# Fitting a minibinder to the loops of a Photorhabdus PAAR protein

A site made of loops poses an awkward chemical problem: exposed backbone groups need hydrogen-bond partners, while the nonpolar side chains beside them are best shielded from water. The target here, a PAAR domain-containing protein from Photorhabdus, presented this mixture to a 65-residue minibinder. All structures and binding effects below were computed, and would need confirming by experiment.

Target sequence: MRSVVEGKKIILKGDTTTTGGDVLNGSGLVNQQRSVACKGDPVFCPACKQTGAIAEGSHLFNIQGIPVALEGHIVNCGCSTGACRLKVRP

Starting binder sequence: QQQQEFQQIFQQIVQSFFRQNGRGRYRMSVDSRGRRYYVELESRRSRRRLIISFRDDTLYIRLVN

Predicted complex (target, then binder):
Amino acid sequence: MRSVVEGKKIILKGDTTTTGGDVLNGSGLVNQQRSVACKGDPVFCPACKQTGAIAEGSHLFNIQGIPVALEGHIVNCGCSTGACRLKVRP
Amino acid sequence: QQQQEFQQIFQQIVQSFFRQNGRGRYRMSVDSRGRRYYVELESRRSRRRLIISFRDDTLYIRLVN
């Protein structure tokens, strides 16, 4: 089962976004056999056709000093700020 | 394998907490069969407390205070 930080599930490689995008990579740390994504990790956004980056991370959980991304965190891409947010893919 | 994943996640959370909040103490309680456990981290400097619980094959992490 994936870990939950302050009521929000962590984001893993292959998770989606509200605009239909995909988290492309994560760290070397693994949960459910998938890499854990952190702030700054790449996300493809099909709505604006750009590879953006995760803009937020947990204040409680980081990997080598880089905050771990949680569901609902913003992705910086070509869309309006806040329009592209991380979602959990089962 | 899944136990190794949780151990690594647990270690990162503990390291993150004490790095940000300074040293403190922890308290752990485990049910008699080891299927649930509860860890409380407390920083003496910041007085913040972090609760890590494991149940139903899921780690839950929350900050108190």
């Amino acid at each position: 089962m994936r870990s939950v930080v302050e009521g929000k599930k962590i984001i893993l490689k292959g998770d989606t976004t509200t605009t239909g995008g995909d988290v492309l990579n994560g760290s070397g740390l693994v949960n459910q056999q998938r890499s854990v994504a952190c702030k700054g990790d790449p996300v493809f956004c099909p709505a604006c056709k750009q590879t953006g980056a995760i803009a937020e991370g947990s204040h409680l959980f980081n990997i080598q000093g880089i905050p771990v991304a949680l569901e609902g965190h913003i992705v910086n891409c070509g869309c309006s700020t806040g329009a592209c947010r991380l979602k959990v893919r089962p | 394998q899944q136990q190794q994943e949780f151990q690594q996640i647990f270690q990162q959370i503990v390291q993150s907490f004490f790095r940000q909040n300074g040293r403190g103490r922890y308290r752990m309680s485990v049910d008699s069969r080891g299927r649930r456990y509860y860890v409380e981290l407390e920083s003496r400097r910041s007085r913040r407390r972090l609760i890590i619980s494991f149940r139903d094959d899921t780690l839950y992490i929350r900050l108190v205070n």

The starting binder used its first helix and fourth strand. On the helix, Ile9, Gln12 and Ile13 gathered around target Phe61, while Glu5, Ser16 and Gln20 hydrogen-bonded to the target's backbone. On the strand, Leu59 and Ile61 paired backbone to backbone with target Val4, and Ile61 also with target Glu6.

Each mutant carried one substitution in the binder and was compared with the template, meaning the best design up to that point.

## 1. Gln2Asp

The Gln2Asp mutant, modelled with the target, seemed a weaker binder and was dropped. Gln2, at the start of the first helix, had grazed target Met1. With aspartate, which is shorter and charged, no reliable bound arrangement emerged, so the loss could not be traced to a particular contact.

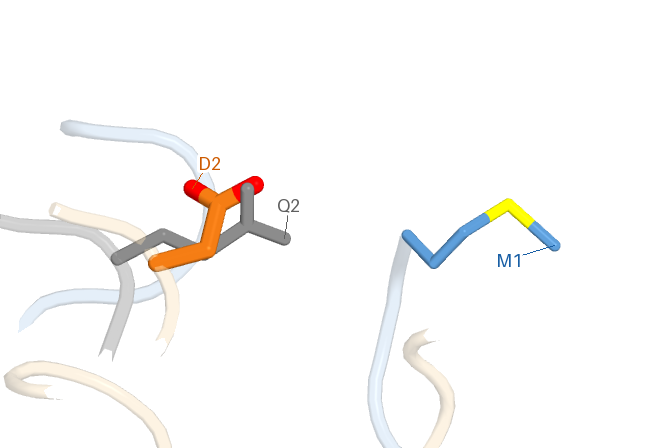
Gln2Asp beside target Met1, with the old side chain in gray, the new one in orange and the target in blue. The close-ups each come from a single predicted structure, whose polar contacts are dashed; the text counts only contacts that most of the models share.

## 2. Leu63Gln

With Leu63Gln, predicted binding rose, and this mutant became the template. On the fourth strand, Leu63 had rested against target Leu60. Glutamine kept that contact and added a backbone hydrogen bond to target Glu6, although binder Gln8 eased away from target Leu29. A polar tip may suit this position better than a wholly hydrocarbon side chain.

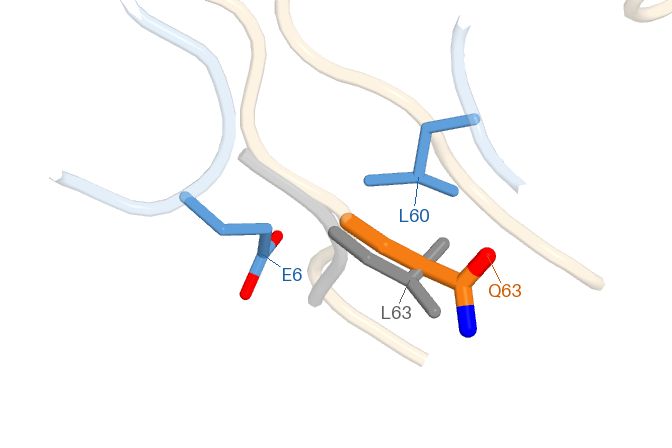
Leu63Gln with target Glu6 and Leu60.

## 3. Asp56Tyr

Asp56Tyr brought a large loss in computed affinity and was discarded. The aspartate, in a binder loop, had only brushed target Met1, and tyrosine found no lasting partner. New contacts from binder Asp57 to target Met1 and from binder Ile61 to target Leu60 did not explain the loss. Aspartate often stabilizes turns, so the cost may have lain in the binder's own shape.

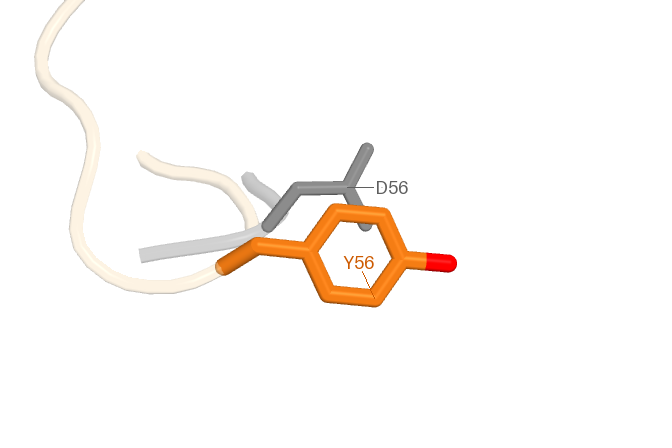
Asp56Tyr, with no target residue near enough to draw.

## 4. Arg62Lys

The model suggested that Arg62Lys left affinity about where it was, so the template stood. On the fourth strand, arginine had made glancing contact with target Glu6 and Leu60, and lysine retained only the first. The positive charge was conserved, and the lost contact probably contributed little.

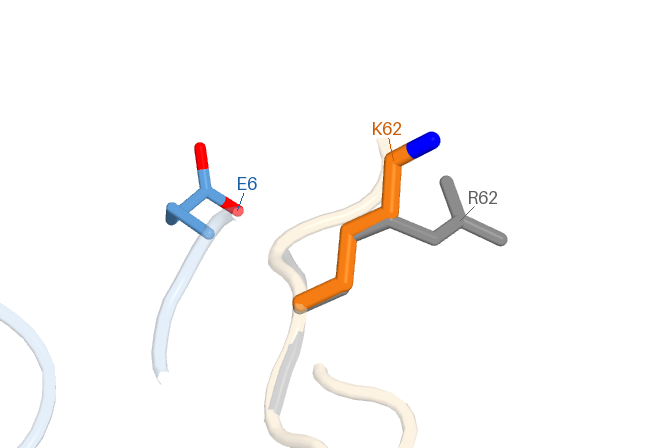
Arg62Lys beside target Glu6.

## 5. Gln63Glu

Gln63Glu was predicted to be affinity-neutral and was not adopted. Glutamate preserved both the backbone hydrogen bond to target Glu6 and the contact with target Leu60. Hydrogen bonds appeared from binder Gln1 to target Gln33 and from binder Ser16 to target Asn62, without clear benefit. The position apparently tolerated a charge on a side chain of similar shape.

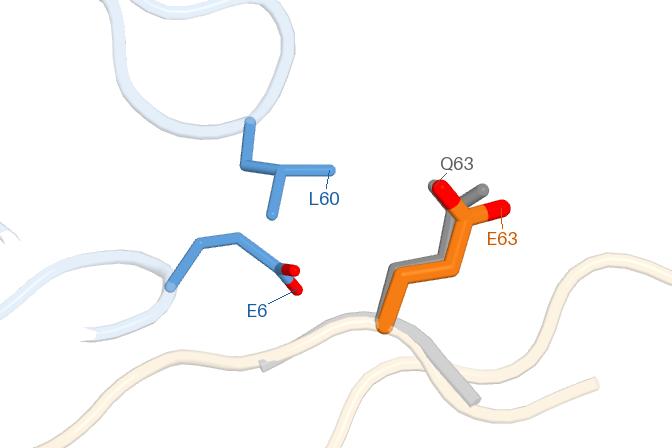
Gln63Glu with target Glu6 and Leu60.

## 6. Phe6Asn

For Phe6Asn, the computed binding outlook was positive, and the substitution joined the template. On the first helix, phenylalanine had skimmed target Met1 and Asn31, whereas asparagine skimmed Ser3 and Asn31. Binder Ser16 also gained a hydrogen bond to target Asn62, though that bond had brought no evident gain in the previous mutant. A small polar residue may simply have suited a spot where the ring found little to cover.

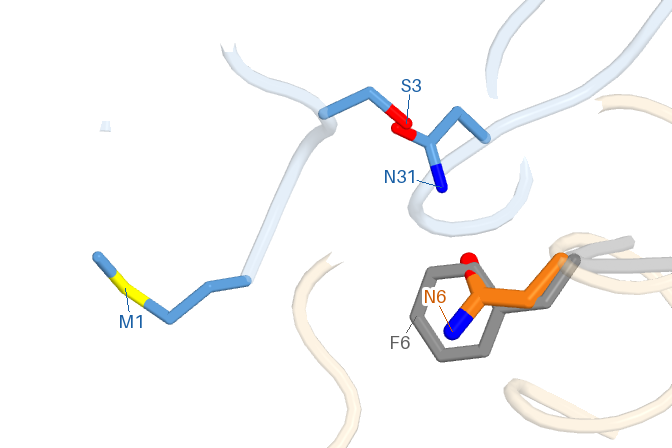
Phe6Asn among target Met1, Ser3 and Asn31.

## 7. Gln8Arg

The modelled Gln8Arg mutant seemed no different as a binder, and Gln8 stayed. Both side chains reached only lightly from the helix to target Leu29, a nonpolar neighbour that offered the new charge no partner.

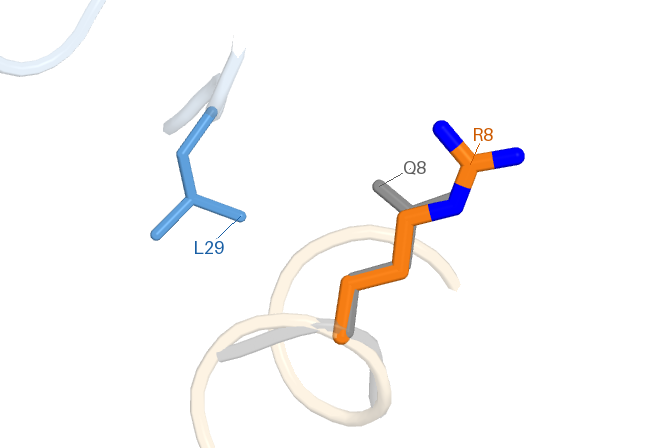
Gln8Arg beside target Leu29.

## 8. Leu59Val

Given Leu59Val, predicted binding stayed level, leaving the template unchanged. The backbone hydrogen bond with target Val4 persisted. Valine is smaller but still hydrophobic and well suited to strands, which plausibly made it an adequate replacement.

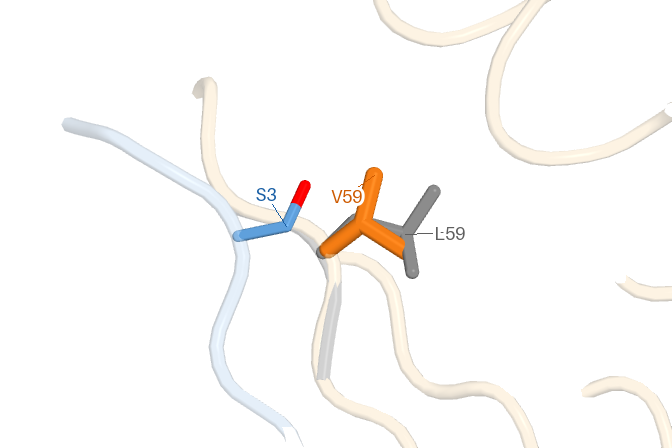
Leu59Val beside target Ser3.

## 9. Gln63Phe

Gln63Phe produced a steep fall in computed affinity and was rejected. The backbone hydrogen bond to target Glu6 and the contact with target Leu60 both survived, so the contacts gave no explanation. Glutamine and glutamate had fared best here, leucine worse and phenylalanine very poorly, suggesting a preference for flexible polar side chains over hydrophobic bulk.

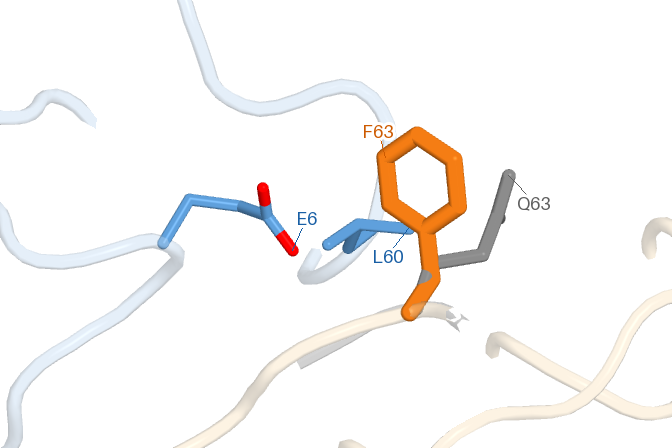
Gln63Phe with target Glu6 and Leu60.

## 10. Ile9Leu

In the model, Ile9Leu left affinity essentially unchanged, and isoleucine was retained. Either isomer nestled against target Leu29, Asn31 and Phe61. Along the helix, binder Gln8 settled against target Leu29 and binder Gln12 bonded to the backbone of target Gln64, but binder Ser16 lost its hydrogen bond to target Asn62. These shifts may have cancelled out.

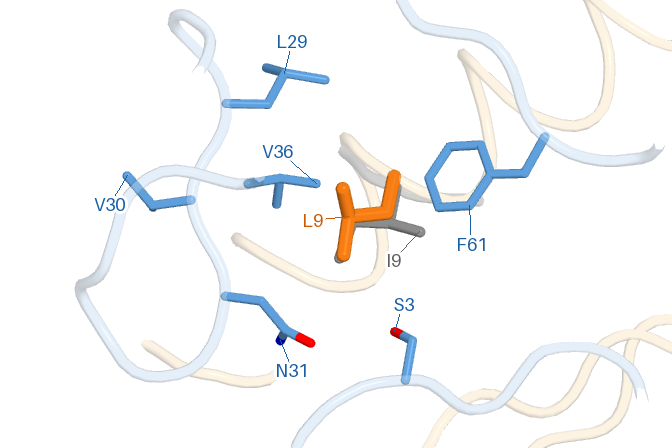
Ile9Leu among target residues including Leu29, Asn31 and Phe61.

## 11. Tyr60Arg

Tyr60Arg was classed as neutral for predicted affinity and was not carried forward. On the fourth strand, tyrosine had lain against target Val4, which arginine scarcely reached. That side-chain contact therefore seemed dispensable, perhaps because the neighbouring backbone bonds held the strand in place.

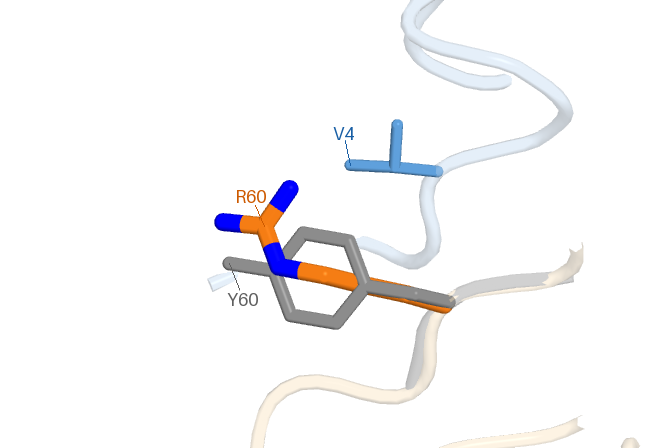
Tyr60Arg beside target Val4.

## 12. Arg44Tyr

For Arg44Tyr, the expected effect on binding was neutral, and the template stood. Neither residue at this loop position engaged the target consistently. Binder Thr58 lost its contact with target Met1, at no apparent cost.

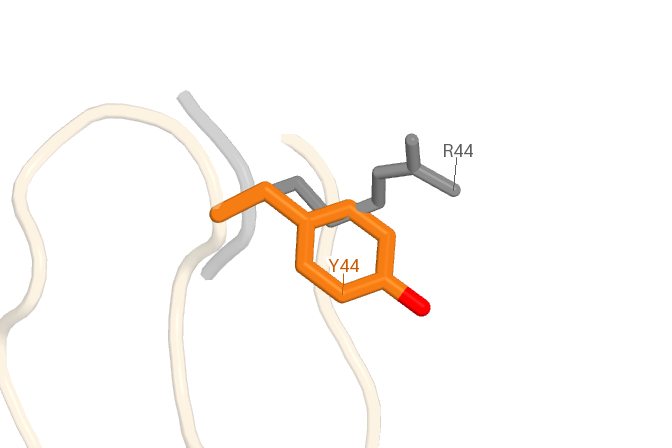
Arg44Tyr, with no target residue close enough to show.

## 13. Ser16Thr

The Ser16Thr mutant, modelled in the complex, appeared to bind more strongly and became the template. Serine had hydrogen-bonded to target Asn62. Threonine bonded to that residue's backbone and also fitted against target Leu60, Phe61 and Asn62.

Elsewhere on the helix, binder Gln8 met target Leu29, binder Gln12 met target Phe61, and binder Gln20 bonded to the backbone of target His59. Threonine adds a methyl group while keeping the hydroxyl, which probably let it serve both the nonpolar and polar parts of this loop.

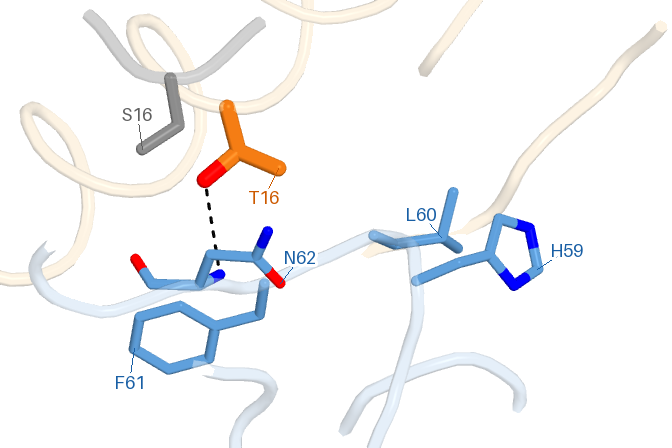
Ser16Thr with target His59, Leu60, Phe61 and Asn62.

## 14. Leu59Ala

With Leu59Ala, predicted binding dropped, so leucine remained. The backbone hydrogen bond with target Val4 was intact and could not account for the decline. Since valine had been tolerated, alanine may have offered too little hydrophobic bulk or strand preference to support this edge of the binder.

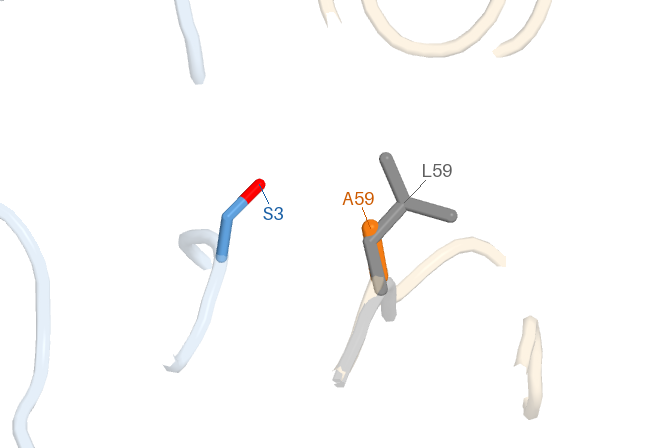
Leu59Ala beside target Ser3.

## 15. Leu50Ile

Leu50Ile gave no appreciable change in computed affinity and was set aside. From the third strand, leucine had leaned on target Leu60, whereas isoleucine only grazed it. A new contact between binder Leu59 and target Ser3 may have compensated.

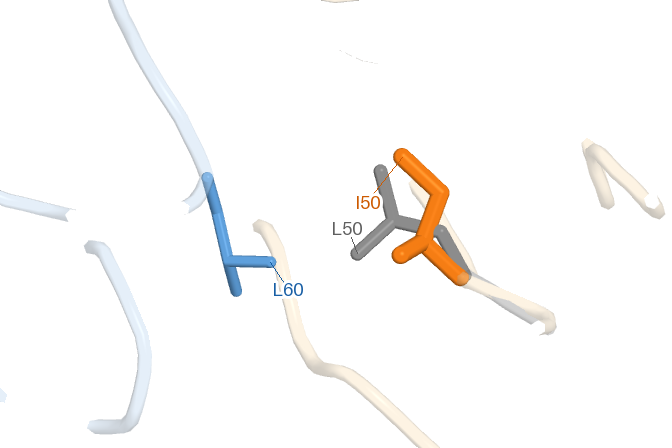
Leu50Ile beside target Leu60.

## 16. Ile13Ala

The model suggested that Ile13Ala left affinity higher than before, and the substitution was kept. Despite its size, alanine still met target Phe61, as isoleucine had. Binder Gln12 gained contact with target Leu29 as binder Gln8 and Ile9 lost theirs. Binder Thr16 gave up target Leu60 but added a hydrogen bond to target Asn62, and binder Leu59 reached target Ser3. The smaller side chain may have let the helix settle more comfortably around the aromatic ring.

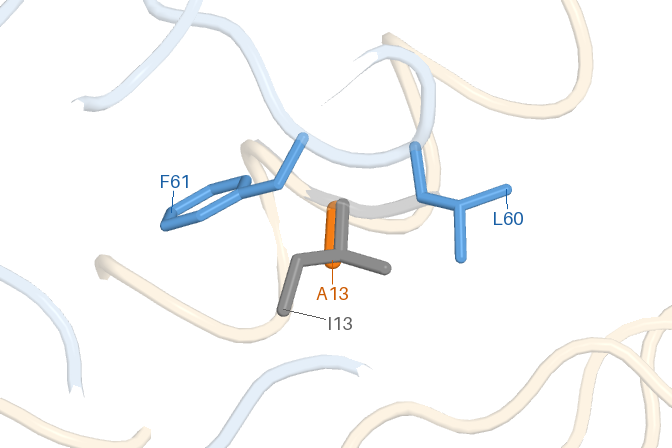
Ile13Ala with target Leu60 and Phe61.

## The final design and what this target wants

The best design combined Phe6Asn, Ile13Ala, Ser16Thr and Leu63Gln. It was predicted to be a far better binder than the starting design, and its interface was modelled with confidence.

Final binder sequence: QQQQENQQIFQQAVQTFFRQNGRGRYRMSVDSRGRRYYVELESRRSRRRLIISFRDDTLYIRQVN

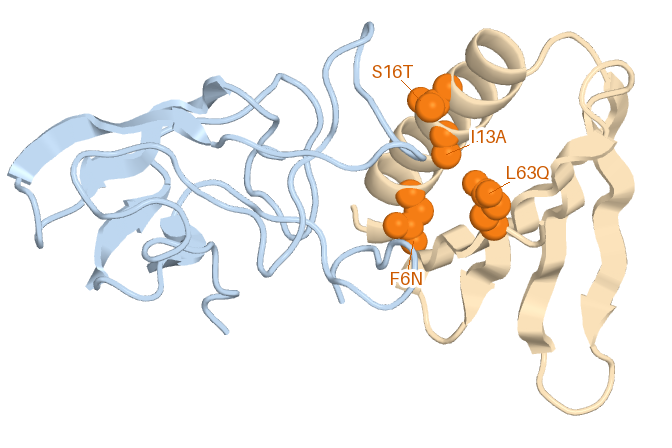
The whole final complex, with the target in pale blue, the binder in pale orange and the side chains that differ from the start as orange spheres.

The predictions favored a binder helix that surrounded target Phe61 with isoleucine or leucine at position 9, glutamine at 12, a small alanine at 13 and threonine at 16, which also hydrogen-bonded to target Asn62. On either side, binder Gln2, Glu5 and Gln20 supplied polar partners for the target's backbone, although positions 5, 12 and 20 were never varied.

On the binder's fourth strand, they favored backbone pairing with target Val4 and Glu6, carried by leucine or valine at 59 and the unvaried Ile61, with glutamine or glutamate at 63. Binder positions 8, 44, 50, 60 and 62 each tolerated the one alternative tried.

The predictions argued against aspartate at binder position 2, alanine at 59 and phenylalanine at 6, and most strongly against tyrosine at 56 and phenylalanine at 63. Overall, they favored modest side chains and good backbone hydrogen bonding over added hydrophobic bulk.